Scientist: The target is the cytidine and deoxycytidylate deaminase zinc-binding region from Paenibacillus.

Target sequence: MMYIEEVLKLAVELADENEQSGRGGRYGAVLMMNGIIIATGTNDVTRNCDPTAHAEIQAIRTACHTLKITELKDCEMYASDEPCPMCMSAIRWSGINRIYYARPSEPGFQTEWNERAVFASLHPME

Starting minibinder: DFFRRLERRLRRLVRGFRDRQAAMYAVRAYELQMEASDPSLYLRLAVRSGLRYLERLRERGEISERQARDVADVLERAYDRLEREMRRRRR

Modelled complex:
Amino acid sequence: MMYIEEVLKLAVELADENEQSGRGGRYGAVLMMNGIIIATGTNDVTRNCDPTAHAEIQAIRTACHTLKITELKDCEMYASDEPCPMCMSAIRWSGINRIYYARPSEPGFQTEWNERAVFASLHPME
Amino acid sequence: DFFRRLERRLRRLVRGFRDRQAAMYAVRAYELQMEASDPSLYLRLAVRSGLRYLERLRERGEISERQARDVADVLERAYDRLEREMRRRRR
């Protein structure tokens, strides 16, 4: 869809701004539900003194708090970088349906966000 | 206060939506604009995602064309004012 590239670009821009401002690492995330952006997140590990405050985790927390929900089953996550194992587990646990990211951890070094072919439909584990 | 009046109007308009989640998402679209500072892409995507969502609701018959227009007007007015303020601050 036309949103995938633009939303990935936003995640990357959030990452860049986070790093350039000195706030934290170069990681950004955007969470969409039913075609609408409902939350964003950046790396706040140092600022929050929280080793789990990765961009993806922050986006999940913000969405759930703001909307007063605990399940994100109709959501898609857009990340600047491939989620780490911790974040991938949180994404699965929350029920997020799809993950898109601009920079894979693998080869291809596709540093521009036109790398959009890495998708999985994720479901909560029992 | 311009933004407070817009928010109050928005909350009144979405009370007419049949789906309570749709009402929450429309309000969230407005809130995202208020949270955006820079980059300007954030502000643009926040309003565009909201407008696109309203159009889908109208296409599915969940809201009327008038409801879609009225809520879209609120989102667009907020965007126009924020965009002008961001331009002024840069100068």

Colleague: However plausible they seem, all the structures and binding effects here are computed, not measured.

Scientist: The first step is Arg48→Ile in the binder's third helix. Can it out-bind the start in the predictions?

Colleague: No, it falls short. Neither version has a reliable pose, so contacts can't tell us why.

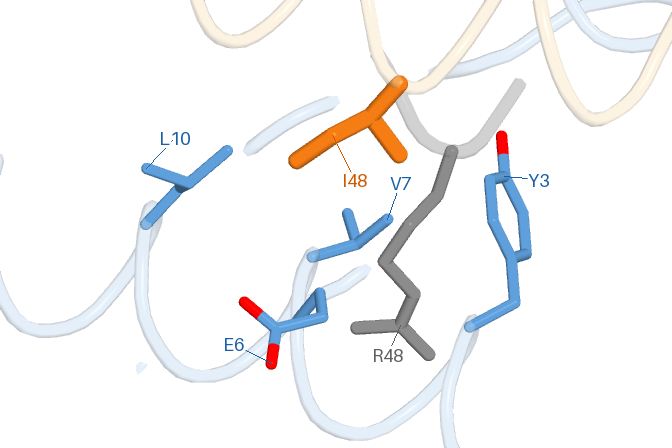
Arg48→Ile near target Tyr3, Glu6, Val7 and Leu10, with the old binder overlaid on the new pose (old side chain gray, new orange, target blue). These views use one predicted model apiece and draw its polar contacts as dashes; the text goes by what most predictions agree on, which may be fewer bonds.

Scientist: Your verdict on Arg56→Pro, in the same helix: help, hindrance or neither?

Colleague: A predicted hindrance, again without a dependable pose. Proline lacks the backbone NH for helical hydrogen bonding, which may contribute.

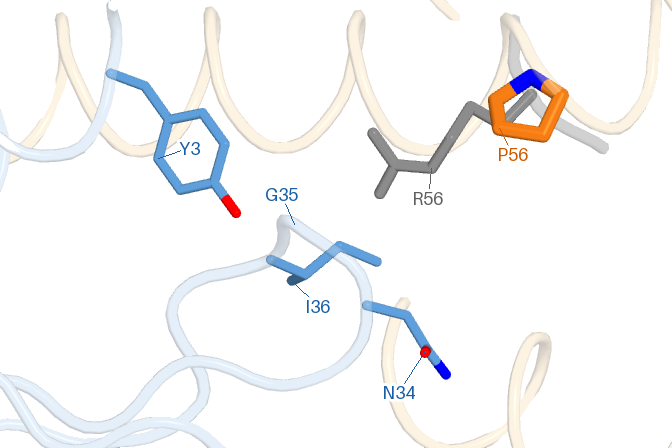
Arg56→Pro near target Tyr3, Asn34, Gly35 and Ile36.

Scientist: Would Tyr25→Arg, in the second helix, be a gain or a loss?

Colleague: A predicted loss. Placement is uncertain before and after, so the cause is unclear and we keep the start.

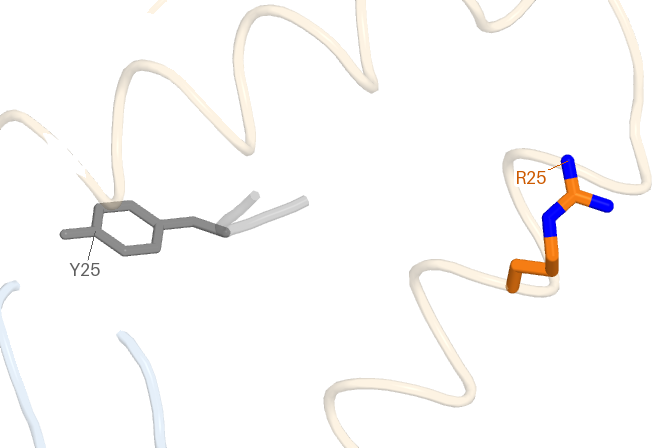
Tyr25→Arg, with the old binder overlaid on the new pose and no target residue close enough to show.

Scientist: Would swapping to Pro39→Met, in the loop between those helices, improve predicted binding?

Colleague: Yes, greatly, and this becomes the working design. A credible pose appears, with Met39 against target Leu14 and Glu17. Its long, flexible side chain probably reaches greasy surface that proline cannot, and removing proline may also free the loop.

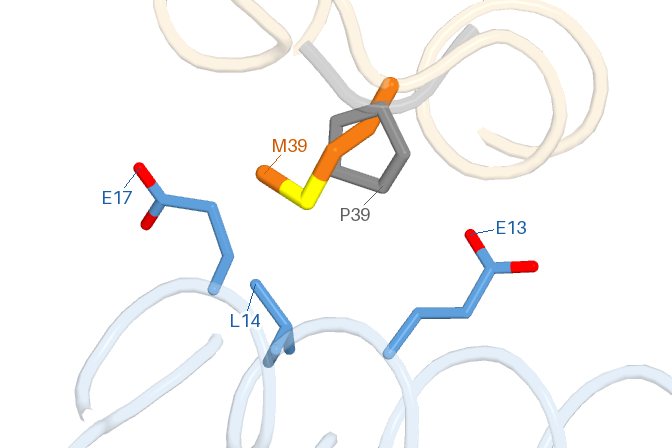
Pro39→Met beside target Glu13, Leu14 and Glu17.

Scientist: In the third helix, binder Tyr42 lies against target Leu10, Leu14 and Thr40, hydrogen-bonding to the last. Can Tyr42→Glu out-bind the working design?

Colleague: No, it's predicted to fall far short. Glu42 retains only the Leu10 contact. Putting a charge against leucines while losing packing is probably costly.

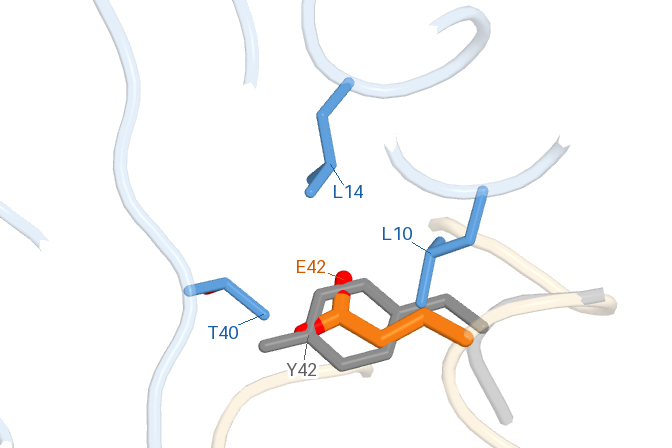
Tyr42→Glu beside target Leu10, Leu14 and Thr40.

Scientist: What's your verdict on Glu35→Gln, Leu45→Ile and Ala46→Thr together? Glu35 has no lasting contact, Leu45 rests on target Glu6 and Leu10, and Ala46 grazes target Ile37.

Colleague: A large predicted hindrance, leaving no trustworthy pose. Isoleucine and threonine branch close to the backbone and may fit this helix poorly, but no replacement can be singled out.

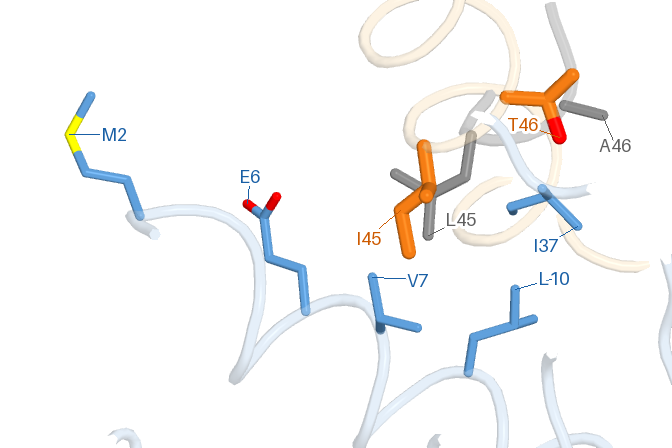
Leu45→Ile and Ala46→Thr near target Glu6, Val7, Leu10 and Ile37.

Scientist: Binder Leu41 sits against Lys9, Leu10 and Glu13 on a target helix. Is Leu41→His a gain or a loss?

Colleague: A predicted loss. His41 keeps those neighbors, reaches Glu6 and hydrogen-bonds to Glu13, so the contacts alone don't explain it. Perhaps leucine better suits Leu10 and the greasy stems of the charged residues.

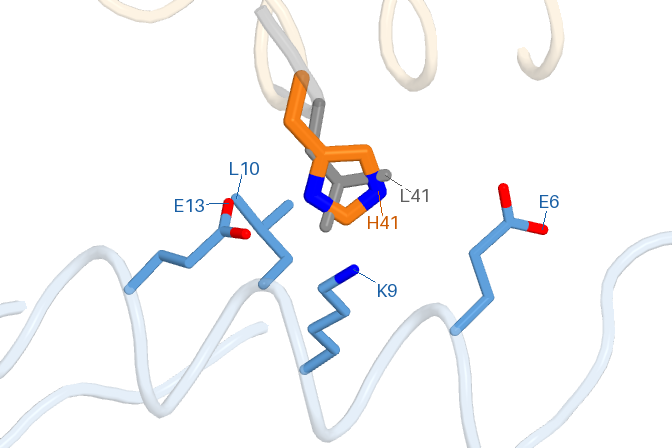
Leu41→His beside target Glu6, Lys9, Leu10 and Glu13.

Scientist: Back to Tyr42 and its contacts with target Leu10, Leu14 and Thr40. Would swapping to Tyr42→Ile improve things?

Colleague: No, it's a major predicted setback. Ile42 touches both leucines but loses Thr40, and binder Ser49 loses its hydrogen bond to the backbone of target Ile37. Being hydrophobic seems insufficient here, and shape probably matters too.

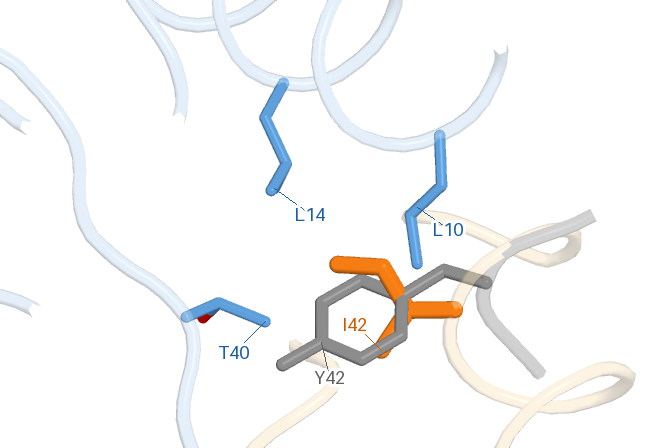
Tyr42→Ile beside target Leu10, Leu14 and Thr40.

Scientist: Next come Met39→Arg, Arg48→Met and Ser49→Val. Met39 touches target Leu14 and Glu17, Arg48 forms a salt bridge with Glu6, and Ser49 contacts Ile37 and bonds to its backbone. Can this variant out-bind the working design?

Colleague: No, it falls far short in the predictions, and its pose becomes uncertain. A loop anchor and two polar links change together, so their effects can't be separated.

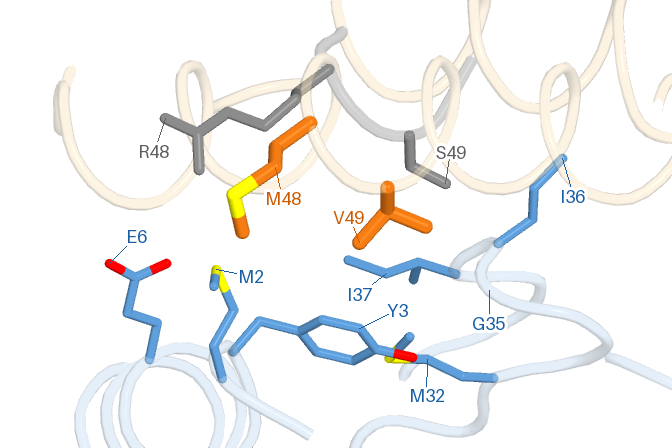
Ser49→Val and Arg48→Met near target Tyr3, Glu6, Ile36 and Ile37.

Scientist: Your verdict on Glu76→Arg? Glu76 is in the binder's fourth helix and has no persistent target contact.

Colleague: A predicted help, and it joins Met39 in the working design. Arg76 doesn't engage the target either. The charge reversal might act through the binder's fold or longer-range electrostatics, but that's conjecture.

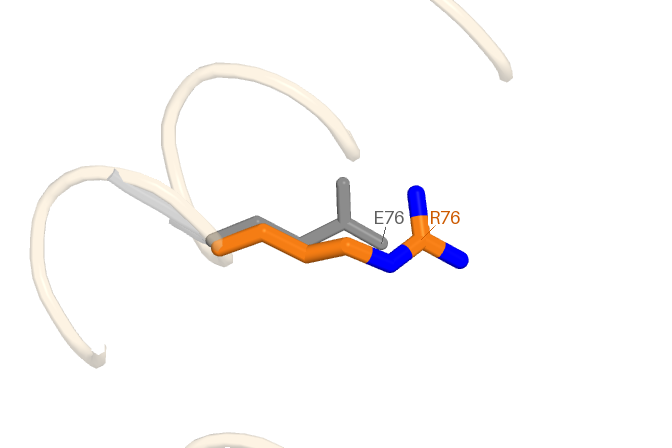
Glu76→Arg, with no target residue close enough to show.

Scientist: Would Tyr25→Thr, Leu41→Ile and Arg56→Thr be a gain or a loss? Tyr25 covers target Met33, Ile38 and Leu67; Leu41 meets Lys9, Leu10 and Glu13; Arg56 hydrogen-bonds to Asn34's backbone.

Colleague: A heavy predicted loss, with no reliable placement left. Threonine probably lacks the reach of either residue it replaces, though any of the three replacements could be responsible.

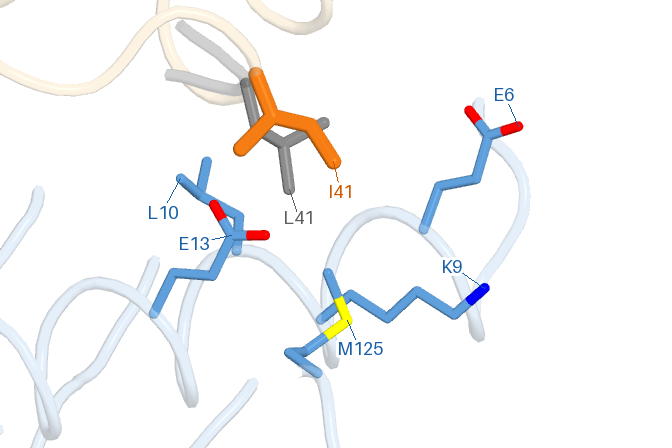
Leu41→Ile near target Glu6, Lys9, Leu10 and Glu13.

Scientist: Would swapping to Met39→Ala, Leu45→Lys and Ser49→Ala be an improvement? The old residues touch target Leu14 and Glu17, Glu6 and Leu10, and Ile37, respectively.

Colleague: No, a severe predicted setback, and the pose is no longer credible. Shortening the loop anchor, putting charge beside Leu10 and removing serine's hydroxyl could each contribute.

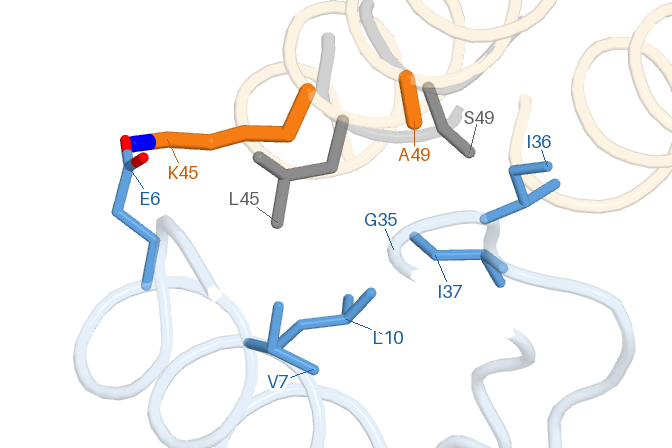
Leu45→Lys and Ser49→Ala overlaid on the earlier pose, near target Glu6, Leu10, Ile36 and Ile37.

Scientist: Arg28, in the binder's second helix, hydrogen-bonds to the backbone of Ile38 on a target strand. Can Arg28→Ala out-bind the working design?

Colleague: No, it's predicted to fall far short. This replacement alone leaves the pose uncertain. Alanine has neither the reach nor the side-chain hydrogen-bond donors, which suggests arginine pins the helix to that strand.

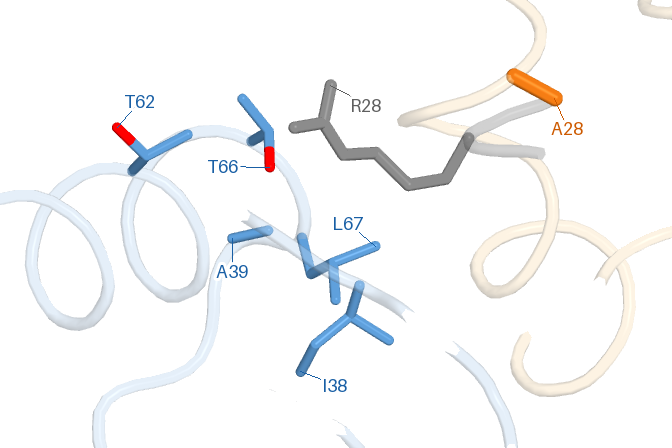
Arg28→Ala overlaid on the earlier pose, near target Ile38, Ala39, Thr66 and Leu67.

Scientist: And your verdict on Tyr25→Leu, Leu32→Val and Tyr42→Leu? Tyr25 touches target Met33, Ile38 and Leu67; Leu32 touches Ile37; Tyr42 meets Leu10 and Leu14 and bonds to Thr40.

Colleague: A predicted help, so all three enter the working design. Leu25 rests on target Met33 and Ile36, Val32 stays on Ile37, and Leu42 meets Leu10, Ile37 and Thr40. Binder Gln21 gains a hydrogen bond to target Asn34, while the bonds from position 42 and Ser49 disappear, as do Met24's contact with target Lys68 and Met39's with Glu17.

Smaller hydrophobic side chains may seat better against the target's strands. Leu42 keeps the Thr40 contact that glutamate and isoleucine lost, but the credit belongs to the trio.

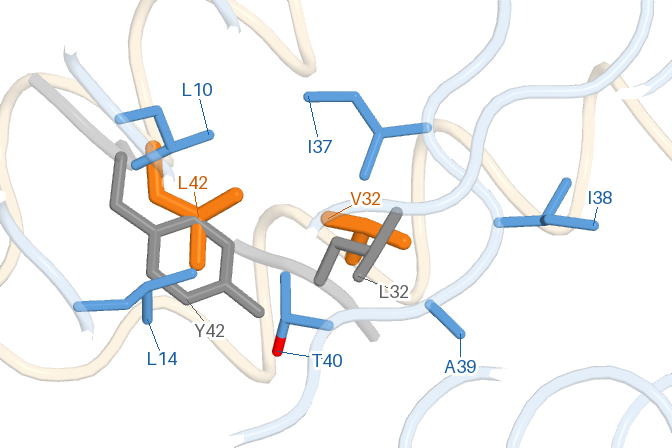
Tyr42→Leu and Leu32→Val near target Leu10, Leu14, Ile37 and Thr40.

Scientist: Would Phe2→Glu, Arg48→Leu and Arg60→Glu be a gain or a loss? Only Arg48 has a steady target contact, its salt bridge to Glu6.

Colleague: Neither one, by prediction, so the working design stands. None of the new residues holds on to the target. The salt bridge appears dispensable here, unless the other replacements offset its loss.

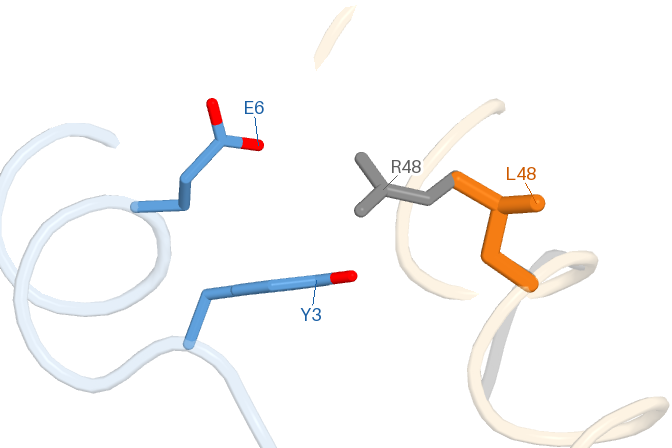
Arg48→Leu near target Tyr3 and Glu6.

Scientist: Glu59, in the binder's third helix, makes no regular target contact. Would swapping to Glu59→Arg improve predicted binding?

Colleague: No, it's a lateral change and isn't kept. Arg59 also stays clear of the target, which probably explains the indifference.

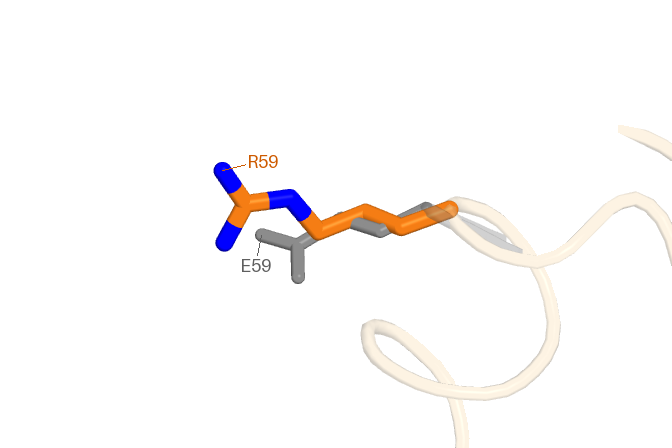
Glu59→Arg, with no target residue close enough to show.

Scientist: Which design comes out best overall?

Colleague: The one carrying Tyr25→Leu, Leu32→Val, Pro39→Met, Tyr42→Leu and Glu76→Arg. It has a confident modelled interface and is predicted to bind far better than the start.

Final sequence: DFFRRLERRLRRLVRGFRDRQAAMLAVRAYEVQMEASDMSLLLRLAVRSGLRYLERLRERGEISERQARDVADVLRRAYDRLEREMRRRRR

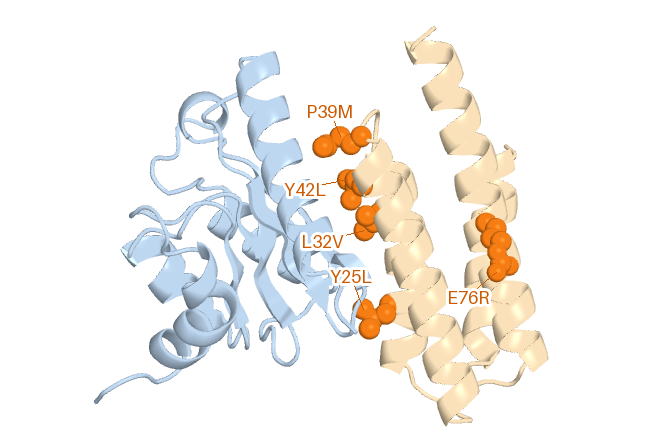
The final complex, with the target pale blue, the binder pale orange and side chains that differ from the start as orange spheres.

Scientist: So what does this target want from a binder?

Colleague: The predictions favor hydrophobic cover over two neighboring surfaces. On the target helix running through Glu6, Leu10 and Leu14, they favor methionine at binder position 39 and leucines at 41, 42 and 45. Around target Met33, Ile36 and Ile37, the best design uses Leu25, Ala29, Val32 and Tyr53, with Met24 on nearby target Leu67.

Among polar contacts, binder Arg28 has the strongest support, bonding to target Ile38's backbone while lying against Thr66 and Leu67. Gln21 and Arg56 add hydrogen bonds to target Asn34, whereas Arg48's salt bridge seems less important. Away from the interface, arginine is favored over glutamate at binder position 76.

The predictions argue against alanine at binder position 28, histidine at 41, and glutamate or isoleucine at 42. Well-fitted packing appears to matter more here than simply adding hydrogen bonds.